The target is the Ig-like C1-type domain of human hereditary hemochromatosis protein.

Target sequence: PPLVKVTHHVTSSVTTLRCRALNYYPQNITMKWLKDKQPMDAKEFEPKDVLPNGDGTYQGWITLAVPPGEEQRYTCQVEHPGLDQPLIVIWE

Starting antibody Fv, numbered sequentially along each chain: VH: QITLKESGPTLVKPTQTLTLTCTFSGFSFTKYFVEISWIRQPPGKALEWLASIFARQPNVYNPSLKSRLTVTKDTSKNQVVLTMTNMDPVDTATYYCARGGDFGLEYWGQGTLVTVSS VL: DIQMTQSPSSLSTSVGDRVTITCRASQDIGGFLAWYQQKPGKAPKLLIYDADILHSGVASRFSGSGSGTDFTFTISSLQPEDVATYFCQQDGFYTITFGQGTKLEIK

Backbone model:
Amino acid sequence: PPLVKVTHHVTSSVTTLRCRALNYYPQNITMKWLKDKQPMDAKEFEPKDVLPNGDGTYQGWITLAVPPGEEQRYTCQVEHPGLDQPLIVIWE
Amino acid sequence: QITLKESGPTLVKPTQTLTLTCTFSGFSFTKYFVEISWIRQPPGKALEWLASIFARQPNVYNPSLKSRLTVTKDTSKNQVVLTMTNMDPVDTATYYCARGGDFGLEYWGQGTLVTVSS
Amino acid sequence: DIQMTQSPSSLSTSVGDRVTITCRASQDIGGFLAWYQQKPGKAPKLLIYDADILHSGVASRFSGSGSGTDFTFTISSLQPEDVATYFCQQDGFYTITFGQGTKLEIK
């Protein structure tokens, strides 16, 4: 199953959230952002990036720019065959 | 203010089991992705990651040491405990606990030197 | 397992000089690399994360760049307080791996 981490950073005056899924197999994974617990349209955030790890596992991440101070309104949802149910993860 | 502090024995004999406690404050170890990691550094040598523990995800262990390591938590006491079996003189090192999450390993304890000798 | 190789292993230079340290990953880690400063007897201090983002409170003379397998750490103008050992750390895999360190001294 994926190990999921959510991070943020400021690259000027914008807060960027990143949700990473690590060490998963198979490659099939669905990642999306939720705002106030409602799924965001795929057009509202950057498409998922995927990187093979070289040992047969994968990592992927999605990124979202949000207004500073609103980070807690957003959560990351990850669906993967190795998970019995979707993971929902928040930035602290 | 976020702080972490390692505690436990400073001298251990070969073959014994080491138990170290990381006591932390200033954050709650209940959120999904909050991570506490154990890292060691032999004198004058590189840092070596041992294990990471999460509030609601499985522990991750250094594969080369996995059979010797166990990490547990007691969230009511703000503590994480490292257990390492079958200690050997080559395991002599400063042991750190560190909090990861948003920005790599942002907060580190002061470290505790553990010497393994007869 | 991802190996991190730093170069050089030690460096001696003058105050005001530009310092460059490199780190190479054994496989593509994207941009998921951190740089740490460690002074004798102290725990490491995070300087840069995600390859090029300066951690809060870190002096602007420090910078990082790179992606994939090749990463560079730069001090634009060396100061006396920058004498330390510098480590890279990959954060692009479920395991954590550190470089062997670069010891920086002033001539």

All structures and binding effects described here are predictions, not measurements.

Problem: Suppose we are deciding whether to order the light Q27L design. Does it bind better or worse than the starting antibody, our first reference?

Solution: Neither; predicted binding is about the same. Glutamine hydrogen-bonds to the backbone of target N53, whereas leucine rests against target G54. This CDR-L1 trade appears even, and the reference stays.

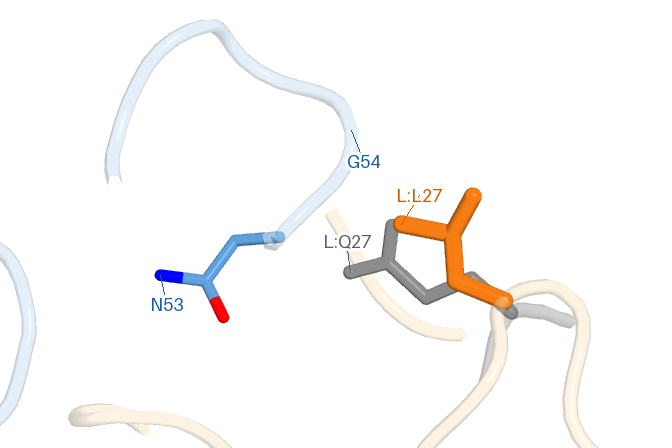
Light Q27L beside target N53 and G54, with the old side chain gray, the new one orange and the target residues blue. Dashes in these pictures mark polar contacts in a single prediction; the description keeps to bonds found in a majority of the models.

Problem: Can you tell me whether light D28M improves affinity?

Solution: No, predicted affinity is steady. Aspartate and methionine both lie against target L51, so charge seems to matter little at this CDR-L1 position. We keep aspartate.

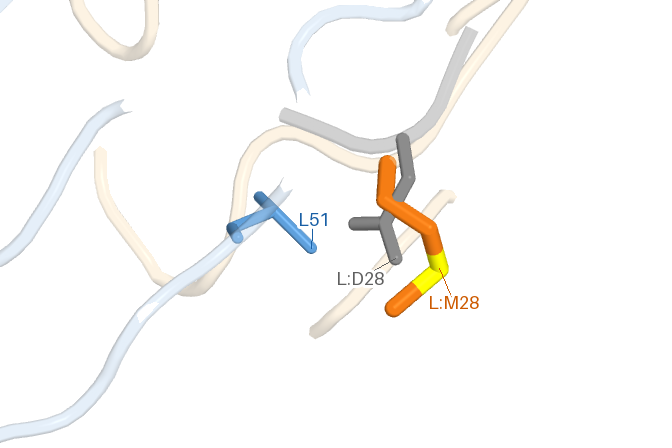
Light D28M beside target L51.

Problem: Is heavy Q57Y/light G92F going to bind worse?

Solution: No, it is predicted to bind better. In CDR-H2, tyrosine stays against target L3 and exchanges a hydrogen bond to the target V4 backbone for one to N23. In CDR-L3, phenylalanine keeps glycine's backbone bond to target Q59, adds one to R20, and covers L51 and Q59. The ring plausibly fills space that glycine leaves empty, though we cannot separate the two replacements. Both enter the reference.

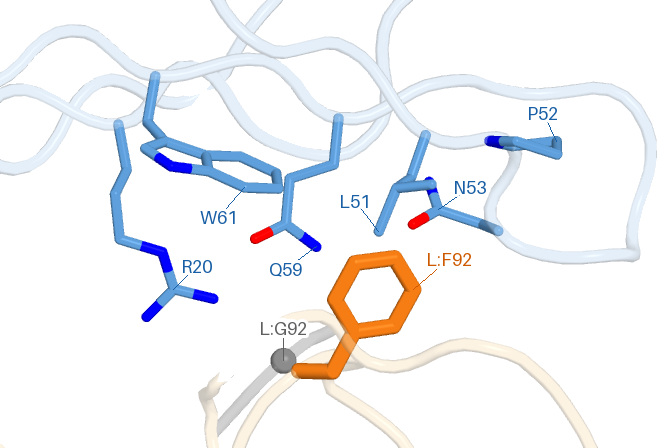
Light G92F among target R20, L51 and Q59.

Problem: Were the binder to carry heavy F103Y/light I53R/light Y94I, how would it fare?

Solution: Likely better than the reference. Heavy F103 in CDR-H3 leans on target H8 and H9; tyrosine instead hydrogen-bonds to the H8 backbone. Light R53 in CDR-L2 adds a hydrogen bond to target H9, as does framework light Y49, while light 94 shifts from target N23 to L3. Polar partners may suit these two histidines, but the gain belongs to the set. All three replacements carry forward.

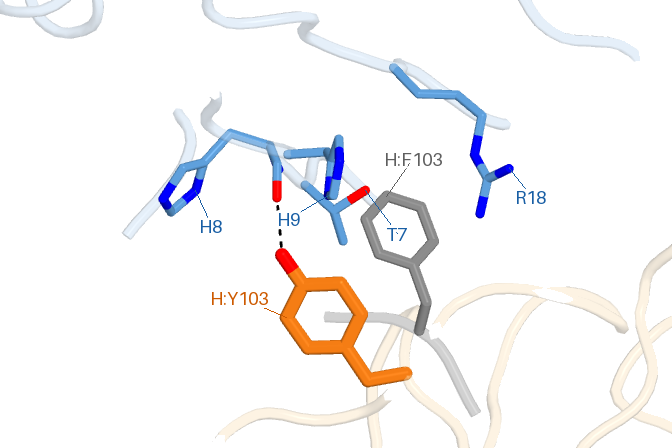
Heavy F103Y with target T7, H8, H9 and R18.

Problem: What happens to binding with heavy Y32P/light F92Y?

Solution: It is predicted to deteriorate. Heavy Y32 in CDR-H1 covers the hydrophobic target residues L87 and V89, while proline finds no lasting contact. Light Y92 adds hydrogen bonds to target N53 and the backbones of L51 and P52, which apparently cannot offset the loss. Neither replacement is kept.

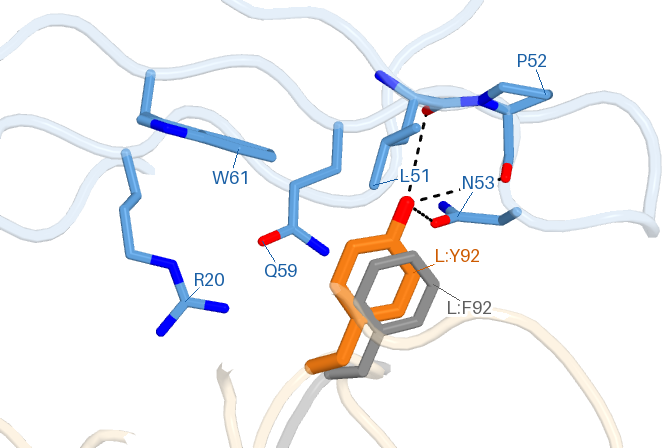
Light F92Y near target L51, P52, N53 and Q59.

Problem: Relative to the reference, would you expect light F92I/light F93V to raise or lower binding?

Solution: Lower it, according to the prediction. Light I92 retains the backbone bonds and still meets target L51 and Q59, and light V93 still meets target N53. These local contacts do not explain the drop, although elsewhere heavy Y32 leaves target L87 for L3 and V4. The reference stands.

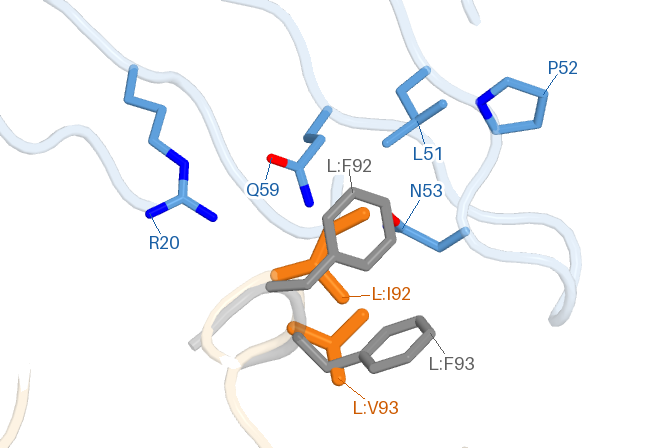
Light F92I/light F93V with target R20, L51, N53 and Q59.

Problem: If we order light D91E, should we expect better or worse binding?

Solution: Better; computed binding improves. This CDR-L3 replacement lengthens the acid by one carbon and keeps its backbone bond to target R20. Elsewhere, the backbones of heavy Y32 and G101 gain hydrogen bonds to target E92 and K5, respectively, and heavy F33 meets target L3. The benefit may therefore come indirectly, through how the antibody sits. Light E91 joins the reference.

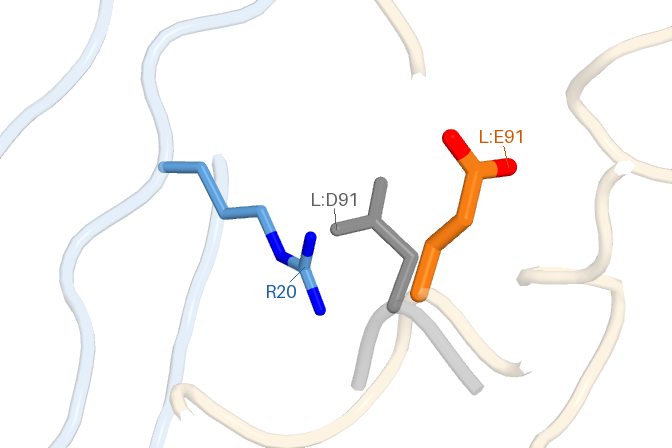
Light D91E beside target R20.

Problem: Would someone tell me whether heavy K31R/heavy D102E/light R53Y improves affinity?

Solution: No, predicted affinity drops. Heavy D102 in CDR-H3 hydrogen-bonds to target H8 and W91 and, through its backbone, to K5. Glutamate only grazes this region, perhaps because it is too long for that network. Light Y53 also loses arginine's bond to target H9, while heavy R31 gains one to the target E92 backbone. We keep none of the three.

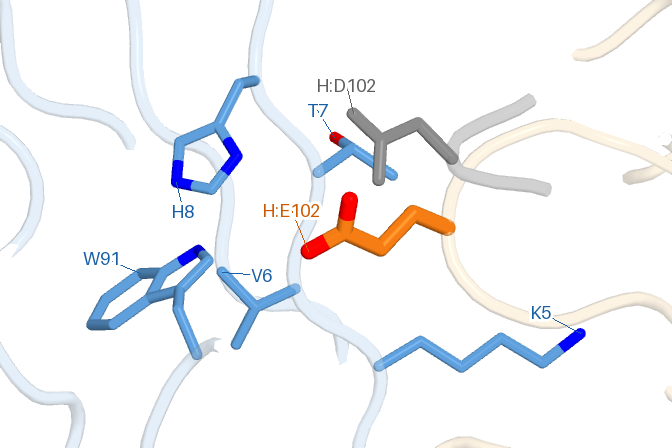
Heavy D102E among target K5, T7, H8 and W91.

Problem: Is light F93I going to bind worse?

Solution: No, it is predicted to bind slightly better. Isoleucine touches target N53 just as phenylalanine does, while neighbouring light I94 moves from target L3 to L22 and N23. A small adjustment of CDR-L3 may account for the small gain. This design becomes the reference.

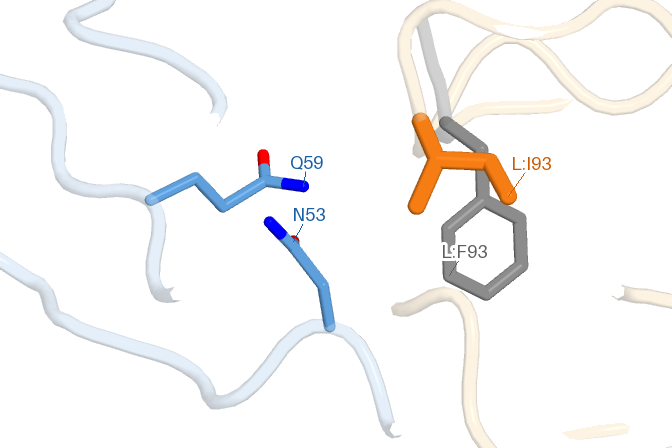
Light F93I near target N53 and Q59.

Problem: How would a binder carrying heavy Y103S/light R53N/light I94L fare?

Solution: Likely worse than the reference. Heavy Y103 now hydrogen-bonds to target T7 and lies against T7, H8 and R18. Serine also has a hydroxyl, but seems too short to do this job. Light N53 bonds to target H9 as light Y49 lets go, and light L94 trades target L22 for L3. Any of these may contribute, and the set is dropped.

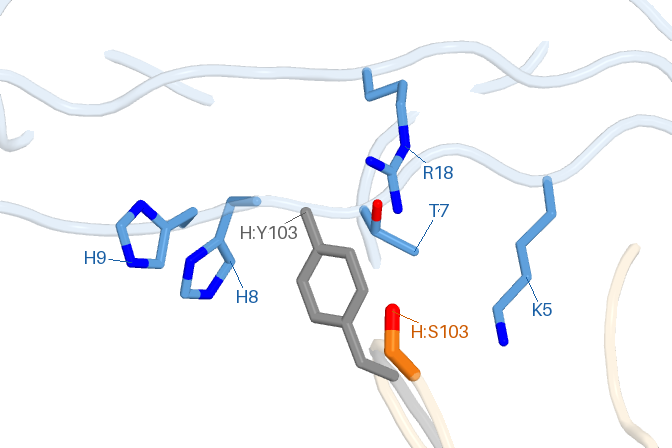
Heavy Y103S with target K5, T7, H8 and R18.

Problem: What happens to binding when the binder carries light F32Y/light R53S?

Solution: Modelled binding deteriorates. Light F32 in CDR-L1 sits against target R20 and W61; tyrosine keeps R20 but exchanges W61 for R18. Light S53 scarcely reaches target H9, and heavy D102 and Y103 both lose contacts with target H8. Looser contact at the tryptophan or the histidines could be responsible. The reference is unchanged.

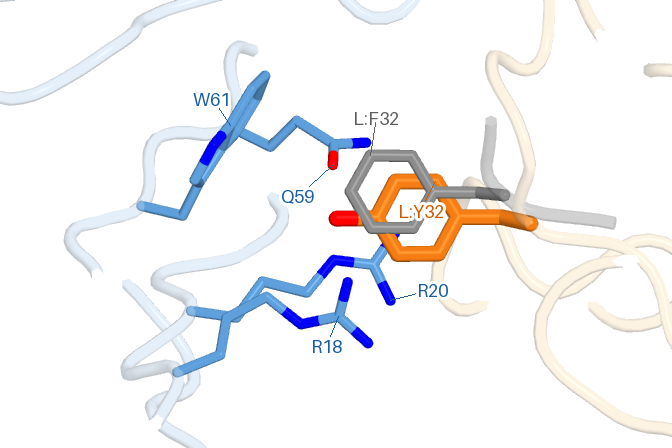
Light F32Y among target R18, R20 and W61.

Problem: Would light R53Y/light F92Y be expected to raise or lower binding?

Solution: Neither; we expect it to stay level. Light Y53 spans target H9 and T11, and light Y92 adds a bond to the target P52 backbone, while light Y49 loses its bond to target H9. We keep the reference. Since light Y92 is tolerated here, proline becomes the likelier cause of the heavy Y32P/light F92Y result.

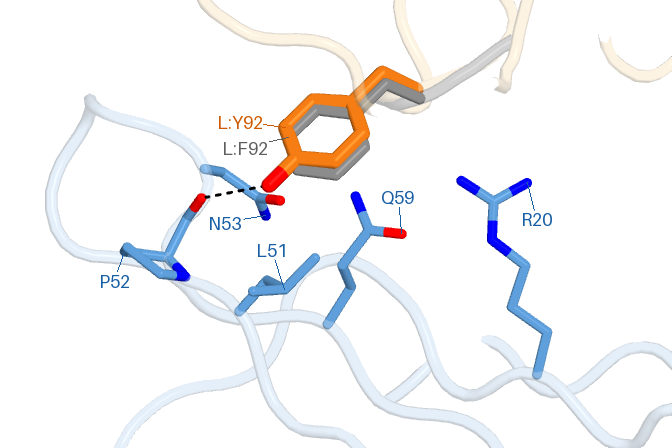
Light F92Y beside target L51, P52 and Q59.

Problem: We are weighing an order for heavy Y32F. Does it bind better or worse than the reference?

Solution: Neither; it is predicted to be about the same. Phenylalanine keeps target V89 and the backbone bond to E92, and contacts I90 and E92 in place of L87. The hydroxyl appears dispensable when the ring remains. With no gain, tyrosine stays.

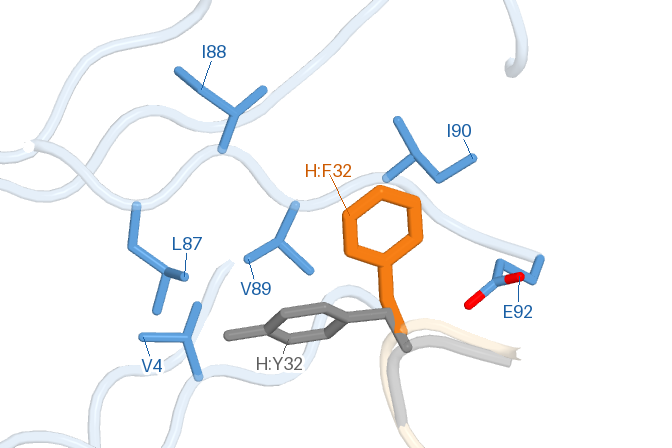
Heavy Y32F with target L87, V89, I90 and E92.

Problem: Could you say whether heavy D102Q improves affinity?

Solution: No, computed affinity drops. Glutamine still touches target T7 but loses aspartate's hydrogen bonds to K5, H8 and W91. This replacement comes alone, so we can assign the loss to it. Together with the glutamate design, it suggests that the site suits a short acid. Aspartate stays.

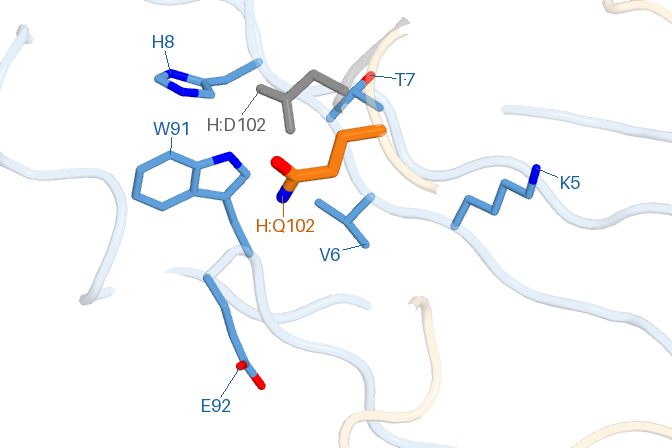
Heavy D102Q among target K5, T7, H8 and W91.

Problem: Is heavy Y32I/heavy Y103W/light I94Y going to bind worse?

Solution: Yes, far worse in the prediction. Heavy I32 gives up target L87, V89 and E92 and merely brushes L3 and V4. Heavy W103 remains on target T7 and H8 but loses the T7 hydrogen bond and the R18 contact. Light Y94 keeps its partners and adds target L3. Hydrophobic bulk alone seems insufficient at the two heavy positions, though their effects are not separated. Nothing carries forward.

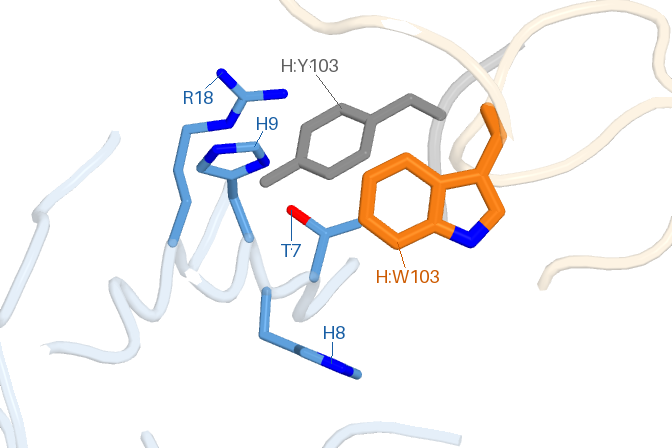
Heavy Y103W near target T7, H8 and R18.

Problem: Were we to make heavy Y32P/heavy D102Q/light R53Y, how would it fare?

Solution: Likely far worse than the reference. Proline only skims target L87 and V89, glutamine replaces aspartate's network with a bond to the target V6 backbone, and light Y53 stays against target H9. The drop exceeds that of heavy D102Q alone, consistent with weakening both CDR-H1 and CDR-H3. The reference holds.

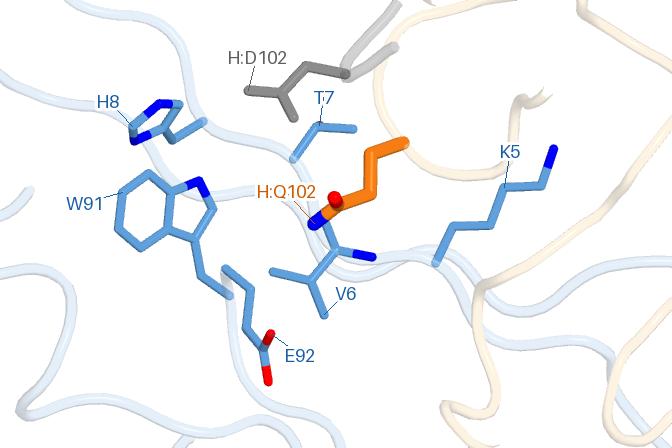
Heavy D102Q with target K5, V6, H8 and W91.

Problem: What becomes of binding with heavy K31H/light F32E/light I94S?

Solution: It is predicted to deteriorate sharply. Light E32 forms salt bridges with target R18 and R20 but leaves W61. Heavy H31 loses target E92, and light S94 swaps packing against target L22 and N23 for a hydrogen bond to N23. Polar groups must shed water to pair up, which may be why the new bonds fail to repay the lost packing. We set this design aside.

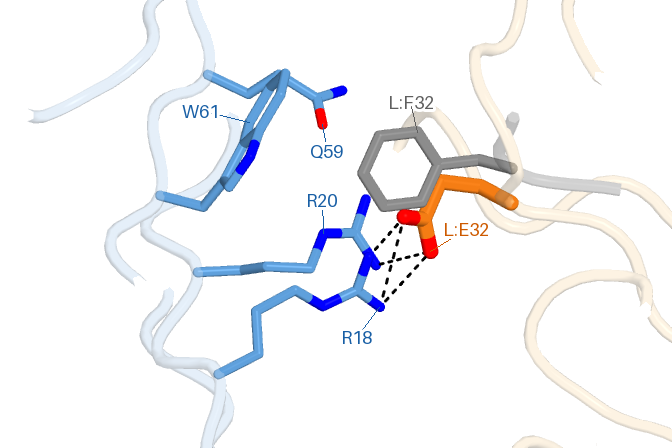
Light F32E among target R18, R20 and W61.

Problem: Relative to the reference, should heavy F33Q raise or lower binding?

Solution: Neither; predicted binding is essentially unchanged. This CDR-H1 phenylalanine touches target L3 and K5. Glutamine lies along target K5, V6 and V89 and hydrogen-bonds to the V6 backbone. Heavy E35 gains a salt bridge to target K5 as heavy G101 and D102 lose their backbone bonds to it. The exchanges appear to balance, and phenylalanine stays.

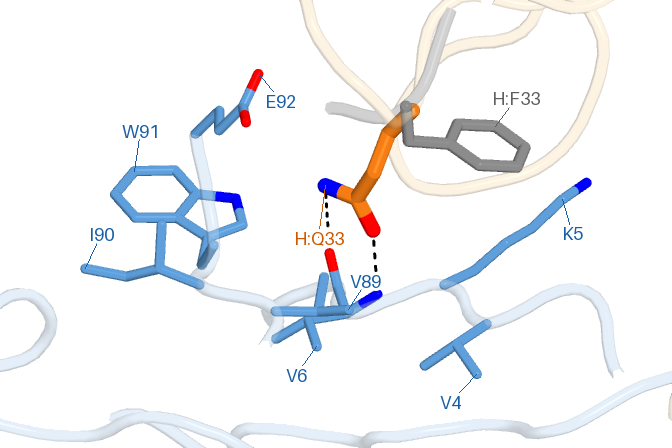
Heavy F33Q beside target K5, V6 and V89.

Problem: Suppose we order heavy F33M. Does it bind better or worse than the reference?

Solution: Worse; predicted binding drops. Methionine meets target K5, V6 and V89 as glutamine does, with similar shifts around it. It lacks the hydrogen bond to the V6 backbone, however, which may leave the lost bonds to K5 uncompensated. We retain phenylalanine.

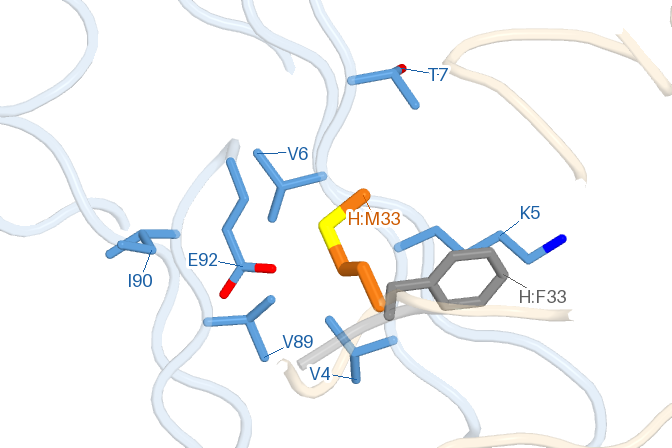
Heavy F33M beside target K5, V6 and V89.

The best design overall carries heavy Q57Y/F103Y and light I53R/D91E/G92F/F93I/Y94I. It is predicted to bind far better than the start, with moderate confidence in its modelled interface.

Its sequence: VH: QITLKESGPTLVKPTQTLTLTCTFSGFSFTKYFVEISWIRQPPGKALEWLASIFARYPNVYNPSLKSRLTVTKDTSKNQVVLTMTNMDPVDTATYYCARGGDYGLEYWGQGTLVTVSS VL: DIQMTQSPSSLSTSVGDRVTITCRASQDIGGFLAWYQQKPGKAPKLLIYDADRLHSGVASRFSGSGSGTDFTFTISSLQPEDVATYFCQQEFIITITFGQGTKLEIK

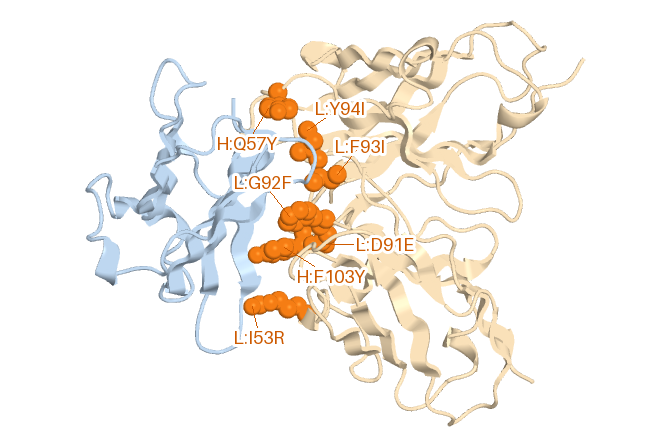
The whole final complex, with the target pale blue, the binder pale orange and the side chains that differ from the start as orange spheres.

What, then, does this target want? On the heavy chain, the predictions favor aspartate at 102, bonding to target K5, H8 and W91, and tyrosine at 103, combining packing with a hydrogen bond around target T7 and H8. They favor an aromatic ring at heavy 32 over target V89, and phenylalanine or glutamine at heavy 33. Tyrosine at heavy 57, against target L3 and N23, is supported as part of a pair.

On the light chain, they favor glutamate over aspartate at 91, an aromatic ring at 92 against target L51 and Q59, and, slightly, isoleucine at 93. Grouped replacements also support light F32 on target R20 and W61, light I94 on target L22 and N23, and a long side chain at light 53 to reach target H9. Light 27 and 28 appear indifferent to the replacements tried.

The predictions disfavor heavy D102Q and heavy F33M individually. They also disfavor combinations that remove the ring at heavy 32, heavy 103, light 32 or light 92, even when new hydrogen bonds or salt bridges appear.